The target is a Bizionia protein of the polyketide cyclase/dehydrase and lipid transport family, with the sequence: MTYTTEIRINQNLETFTSKLINTDNLKHWQLGLNDYDYIYGTPSKTGFKIRLHYTLDTKSFFLIQTISKSALPDELHLTYESKGIYTIQENCFTAVSEKESLWVSKNEVIPTTFKMRLMLLIMPSIFKNQTKTYMQNFKNFAENGISINPKK

The starting design is a 65-residue minibinder: SYVEQLSPEGRRFLAGALSLRKKIAGMDPAYQIAYIMDLVAKGLDLDNVPDELKRQAAKEGLAAQ

This is the structural model for those sequences.
């Protein structure tokens, strides 16, 4: 399934995208992120690969994030791999003004198991809602320094 | 229907998935995804099967063990 989400960030393009690409900031806008492991590549560059570890209500899982294309500040394309699902995320960034940017995120979510296909049939909006929430959490962090996780 | 084509294991999973959807409704999407990922990983956890579907499966001889 494919969906597009967008949000306006009240920061100039370079400041906004510098905060977004910084892996150490993920814990500030991704609820339940514990830590990440380095796998391969150079931070912010195409091919950079990490494993992200999440825990919520004693439920743990991980995602493997790869930068499939880095053309900052204009574009950042990512893939996410986990058990039962593969996501292609294409992010585009534009300056609305000197102090405001637009972030457009296009996601293709590909279930790789029958069980995940069934989950997406009965909950078709779950990943779109997650993307919207994470983008709003990033906006809160980037603009106001509000971390979704209470520990700095 | 697509449900009628499911194996006994697939029908048990669907029952658990429908029960989970109701349980996690209204949670932050991050929590919802964590519960979904956990259910998909475990797959055959009969403790999550709703009583109604357990009774239906027993009636049809599709009991989950």
């Amino acid at each position: 399934m494919t969906y597009t989400t967008e949000i306006r960030i009240n920061q100039n393009l370079e400041t906004f995208t510098s905060k977004l690409i910084n892996t150490d900031n993920l814990k500030h806008w991704q609820l339940g992120l514990n830590d990440y492991d380095y796998i391969y590549g150079t931070p912010s560059k195409t091919g950079f690969k990490i494993r992200l570890h999440y825990t919520l209500d004693t439920k743990s899982f991980f995602l493997i994030q790869t930068i499939s294309k880095s053309a900052l500040p204009d574009e950042l394309h990512l893939t996410y791999e986990s058990k039962g699902i593969y996501t292609i995320q294409e992010n585009c960034f534009t300056a609305v003004s000197e102090k405001e940017s637009l972030w457009v995120s296009k996601n293709e979510v590909i279930p790789t198991t029958f069980k995940m296909r069934l989950m997406l049939l009965i909950m078709p909006s779950i990943f779109k809602n997650q993307t919207k929430t994470y983008m709003q959490n990033f906006k809160n962090f980037a603009e106001n320094g509000i971390s979704i996780n209470p520990k700095k | 229907s697509y449900v009628e084509q499911l194996s006994p294991e697939g029908r048990r999973f669907l029952a658990g998935a429908l029960s989970l959807r109701k349980k996690i409704a209204g949670m932050d999407p991050a929590y919802q995804i964590a519960y979904i990922m956990d259910l998909v990983a475990k797959g055959l956890d009969l403790d999550n099967v709703p009583d109604e579907l357990k009774r239906q499966a027993a009636k049809e001889g599709l009991a989950a063990q």

The site centres on a helical stretch of the target bearing the hydrophobic Phe114, Met116, Leu118, Met119, Leu121, Ile122 and Ile126, among which lie the basic Lys115 and Arg117. Beside it, strands and a loop present Leu56, Asp57, Lys59 and Phe61. The binder's first helix lies along the helical stretch, and its second spans both regions. All structures and binding effects described here are computed, and none of the binders has been made or assayed. Each round modifies the best design so far, called the parent.

Round 1 introduces L44P+N48D, and predicted binding is improved. Neither loop position previously keeps a contact with the target. Now the backbone of Pro44 hydrogen-bonds to target Lys115, and Asp48 forms a salt bridge with target Arg117. Binder Lys42 and Leu46 also join the interface. Proline may restrain the loop while aspartate supplies a complementary charge, although their contributions cannot be separated. This design becomes the parent.

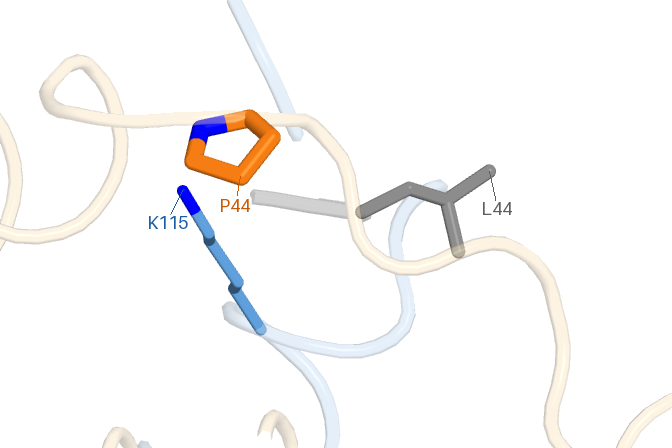
L44P near target Lys115, with the old binder overlaid on the new pose (old side chain gray, new orange, target residues blue). Here and below, any dashes link polar atoms that lie close in one sampled model; a bond that most other predictions lack is treated as absent in the text.

With P29N+A30S in round 2, predicted binding is essentially unchanged. Both new residues, at the start of helix 2, hydrogen-bond to target Gln130, and Asn29 also bonds to the backbone of target Ile126. These bonds may only repay the cost of removing water from polar groups. The parent is retained.

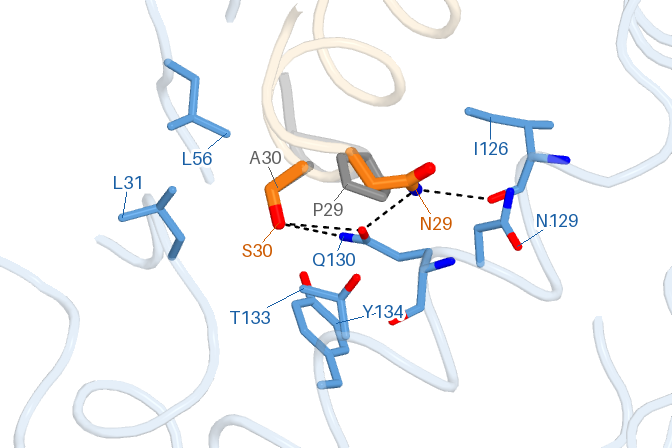
P29N+A30S among target residues including Leu31, Ile126, Asn129 and Gln130.

Round 3, Y31R+L46F, is level with the parent by the score and is not kept. In helix 2, Arg31 gains a salt bridge to target Asp57 but gives up the tyrosine's contact with target Leu31, plausibly an even trade. In the loop, Phe46 covers target Phe114 and Lys115 just as leucine does.

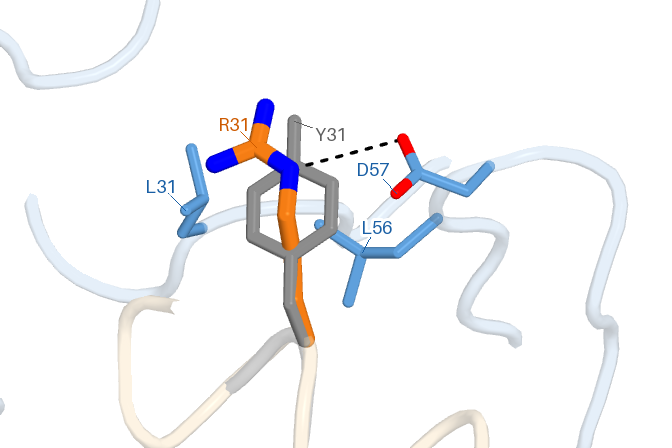
Y31R beside target Leu31, Leu56 and Asp57.

In round 4, M37S+P44W is far inferior by the score. Met37 in helix 2 rests against target Phe61, a contact the short serine does not maintain. Trp44 only grazes target Lys115, and the backbone hydrogen bonds to that lysine from binder positions 42 and 44 disappear. Either lost packing or a rearranged loop could be responsible.

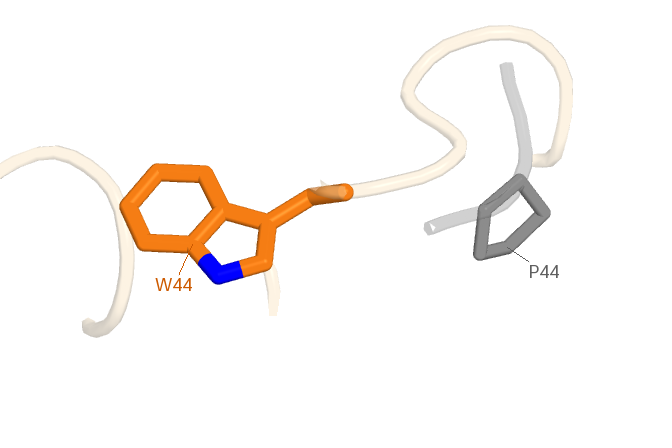
P44W, with the old binder overlaid on the new pose.

A30Q+D45Q, in round 5, leaves predicted binding about the same. The binder's Gln30 reaches beyond alanine's contact with target Leu31 to touch Leu56 and hydrogen-bond with Gln130 and Tyr134. Loop position 45 loses only marginal contacts with target Lys83 and Lys115. The added interactions bring no net advantage, and the parent stands.

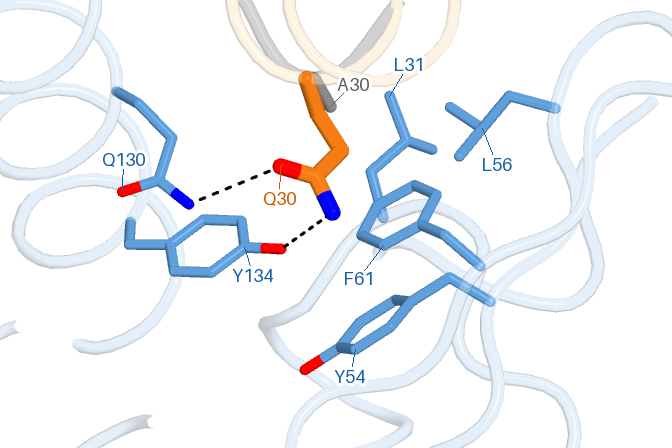
A30Q with target residues including Leu31, Leu56, Gln130 and Tyr134.

Round 6 tests L18K+M37E, and predicted binding is greatly reduced. The binder cannot be placed reliably, so its new contacts are unknown. In the parent, Leu18 of helix 1 meets target Ile122 and Met37 meets target Phe61. Charges probably suit these nonpolar surfaces poorly, though neither substitution is tested alone.

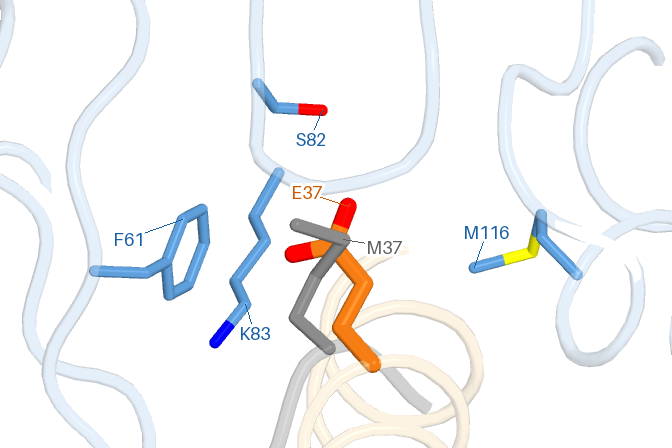
M37E with target Phe61, Ser82, Lys83 and Met116.

For A30Q+I36V in round 7, the score is comparable to that of the parent, which stays. This time Gln30 hydrogen-bonds to the target at Asn137 and the Leu31 backbone. Val36, in helix 2, keeps target Met116 and Met119 as partners and exchanges Met123 for Ile126, suggesting that a smaller branched side chain can serve here.

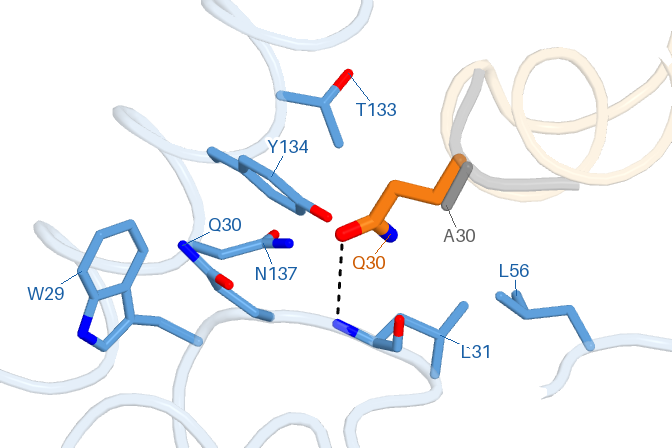
A30Q with target residues including Leu31, Thr133, Tyr134 and Asn137.

Round 8 brings Y2F+Y31E, with no appreciable change in predicted binding. Near the binder's N terminus, residue 2 shifts from target Phe114 to Leu118 and Leu121. Glu31 retains target Leu56 but loses Leu31 and Asp57. Either Tyr31 is dispensable or the new hydrophobic contacts compensate, and the pair is not adopted.

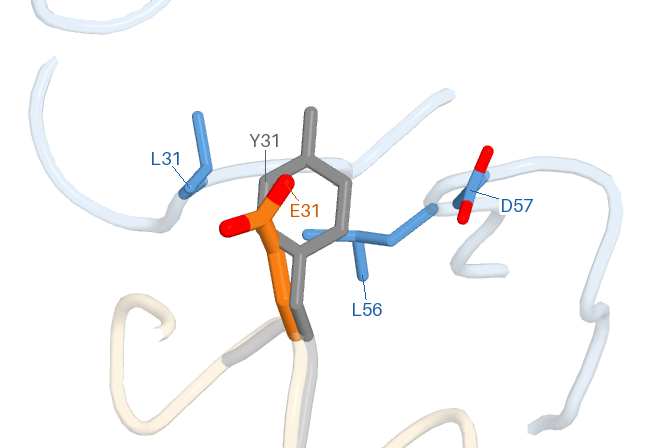
Y31E beside target Leu31, Leu56 and Asp57.

In round 9, Y31E+L46D is inferior to the parent by the score. Glu31 again touches target Leu56, but now lies close to the like-charged Asp57. Asp46 loses leucine's packing against target Phe114 and scarcely reaches Lys115. Because Y31E is tolerated in round 8, the loss of a hydrophobic residue at 46 is the likelier cause, although repulsion may contribute.

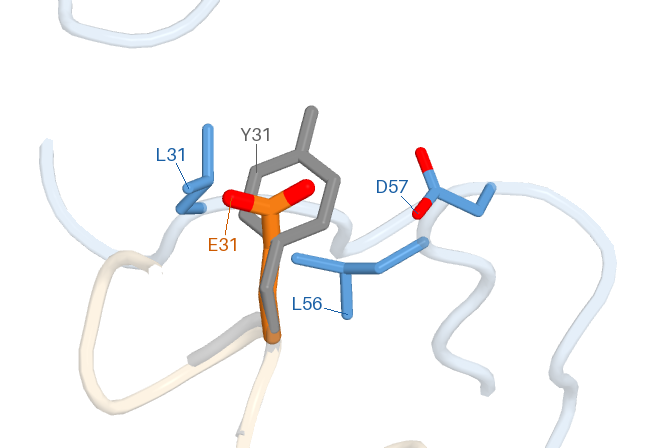
Y31E and the target residues Leu31, Leu56 and Asp57.

Under L18P+V40I in round 10, predicted binding is sharply reduced. No dependable model of the complex emerges. In the parent, Leu18 contacts target Ile122, while Val40 in helix 2 contacts target Lys115 and Met116. Proline lacks the amide hydrogen that a helix needs, so disruption of helix 1 is a more plausible cause than the conservative change at 40.

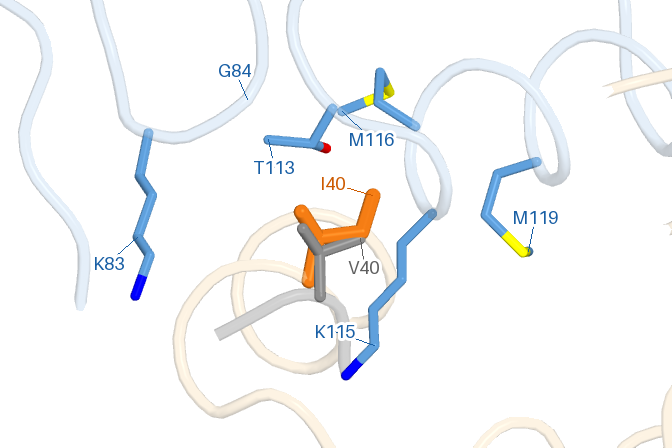
V40I with target residues including Lys115, Met116 and Met119.

Round 11 introduces M27K+K54V, which is superior by the score. Loop residue 27 makes no lasting target contact before or after. In helix 3, Lys54 is likewise unengaged, whereas Val54 nestles against target Phe114, Arg117, Leu118 and Leu121. Binder Val49 gains a backbone hydrogen bond to target Arg117, and binder Ile33 and Leu62 reach target Phe61 and Ile122, respectively. Valine's fit to this largely nonpolar patch is a likely explanation, though it is not isolated. Both substitutions pass into the new parent.

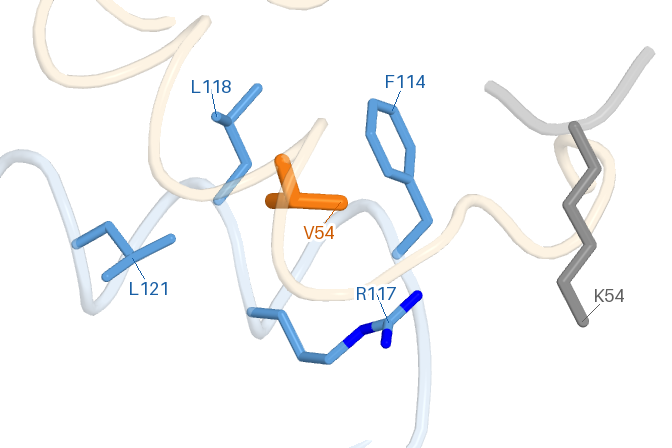
K54V with target Phe114, Arg117, Leu118 and Leu121, the old binder overlaid on the new pose.

With L6Y+G43Y in round 12, predicted binding is greatly reduced. Both positions lie in binder loops. Tyr6 loses the contact that leucine makes with target Phe114. Tyr43 forms a backbone hydrogen bond to target Lys115, which glycine only brushes, but binder Lys42 loses its own bond there. A new salt bridge from binder Asp45 to that lysine does not compensate, perhaps because the loop needs glycine's flexibility or Phe114 needs its leucine partner.

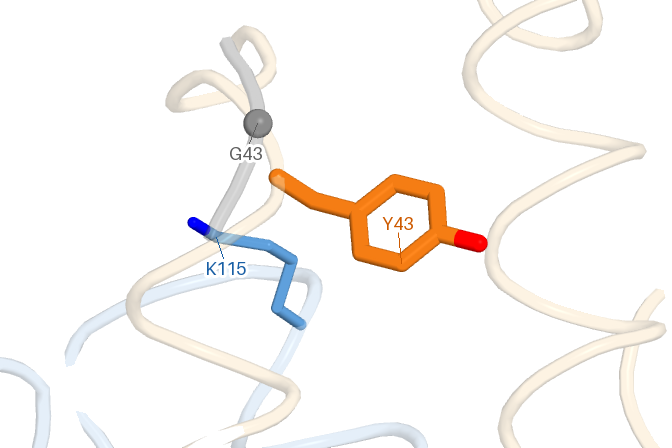
G43Y beside target Lys115.

Round 13, P29N+Q32F in helix 2, is far inferior by the score. Asn29 keeps proline's contacts with target Asn129 and Gln130. Phe32 retains target Ile126 and adds Met123, which binder Ile24 relinquishes. These modest shifts do not explain so large a decline. The tolerance of P29N in round 2 casts suspicion on Q32F, although the background differs.

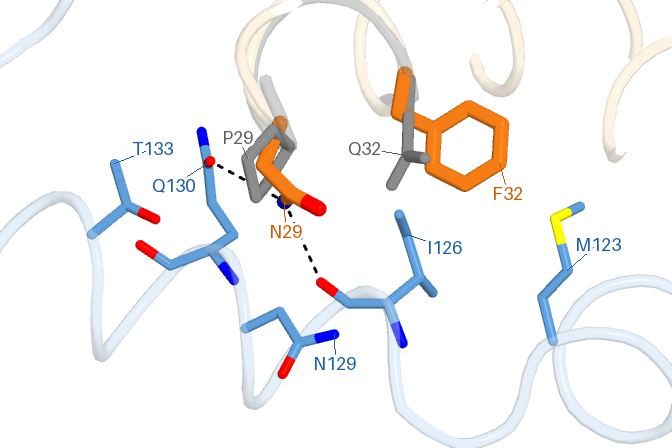
P29N+Q32F with target Met123, Ile126, Asn129, Gln130 and Thr133.

F13W+D38A, in round 14, reduces predicted binding. Phe13 in helix 1 spans target Lys115, Leu118 and Met119, but the bulkier tryptophan keeps only Lys115. In helix 2, Ala38 still touches target Lys59 but cannot form aspartate's salt bridge. Poorer packing and lost charge pairing may both matter.

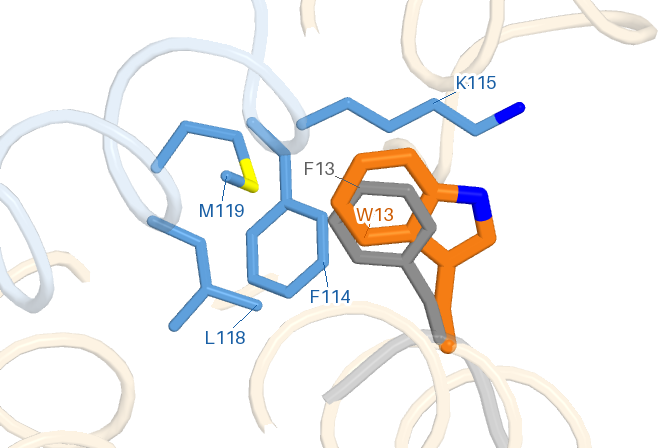
F13W with target Phe114, Lys115, Leu118 and Met119.

Round 15 tests L14A+R55G, and predicted binding is much reduced. In helix 1, Ala14 all but loses leucine's contact with target Leu118. In helix 3, Gly55 gives up arginine's packing against target Leu121, and Leu62 parts from target Ile122. Both truncations uncover hydrophobic surface, and glycine may also destabilize its helix.

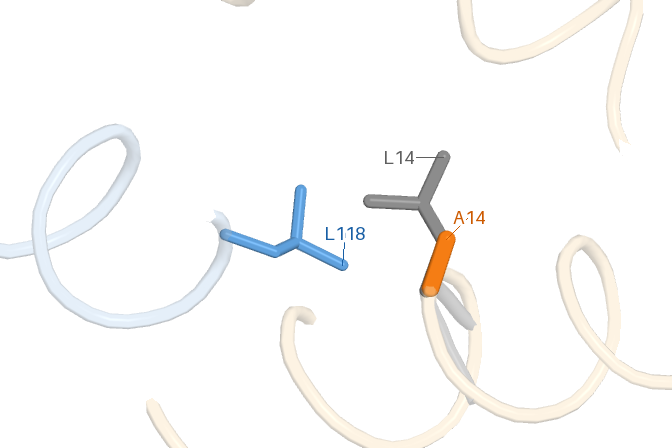
L14A beside target Leu118.

After V40M+L62M in round 16, predicted binding is about the same, and the parent remains. Met40 adds target Met119 to valine's contacts, while Met62 preserves the contact with target Ile122. Binder Phe13, Arg21 and Ile36 each lose some packing, so the flexible methionines appear mainly to redistribute it.

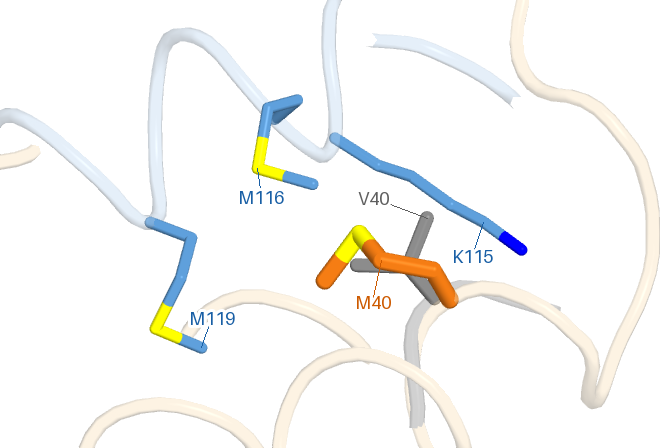
V40M with target Lys115, Met116 and Met119.

In round 17, F13P+I24K is inferior by the score. Pro13 touches target Phe114 and Lys115 but abandons Leu118 and Met119. Lys24 trades isoleucine's contact with target Met123 for a salt bridge to Asp57. Binder Arg21 and Tyr35 lose their hydrogen bonds to the target's Ile122 backbone and Asp57, respectively. Lost packing, perhaps with distortion of helix 1, appears to outweigh the new ion pair.

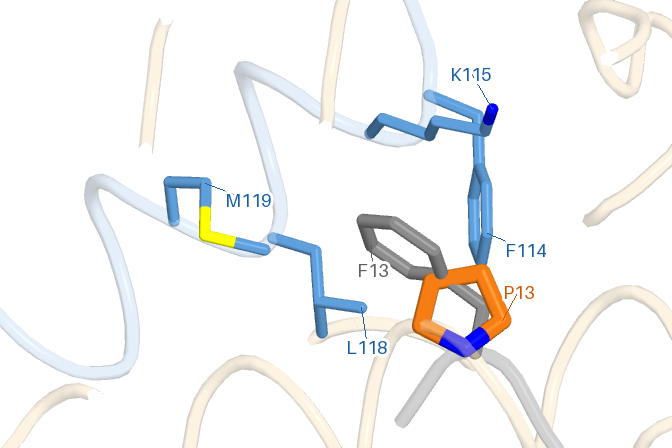
F13P with target Phe114, Lys115, Leu118 and Met119.

The best design overall is that of round 11, which carries M27K+L44P+N48D+K54V, has a confidently modelled interface and is far superior to the start by the score: SYVEQLSPEGRRFLAGALSLRKKIAGKDPAYQIAYIMDLVAKGPDLDDVPDELVRQAAKEGLAAQ

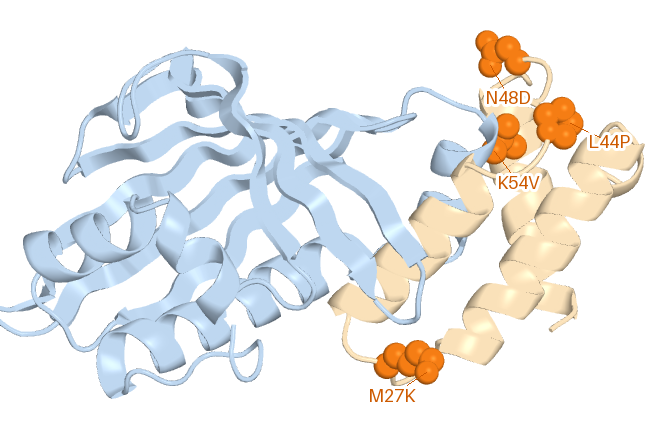
The final complex, with the target pale blue, the binder pale orange and side chains that differ from the start as orange spheres.

The predictions favor a binder that covers the target's hydrophobic surface with nonpolar side chains: Leu6 near the N terminus, Phe13, Leu14, Leu18 and Ile24 in helix 1, Ile33, Ile36, Met37 and Val40 in helix 2, Leu46 in the following loop, and Val54 and Leu62 in helix 3. Around this core, they favor acidic residues at binder positions 38 and 48, facing target Lys59 and Arg117, and a Gly43–Pro44 loop whose backbone engages target Lys115. Because substitutions come in pairs, these individual assignments remain inferences.

Other hydrophobic residues can be accommodated at binder positions 36, 40, 46 and 62, while extra polar contacts at 29 to 31 bring no predicted gain. The predictions disfavor charged or truncated side chains at the hydrophobic contacts, proline or glycine within the helices, and probably larger aromatic residues at positions 6, 13, 32, 43 and 44.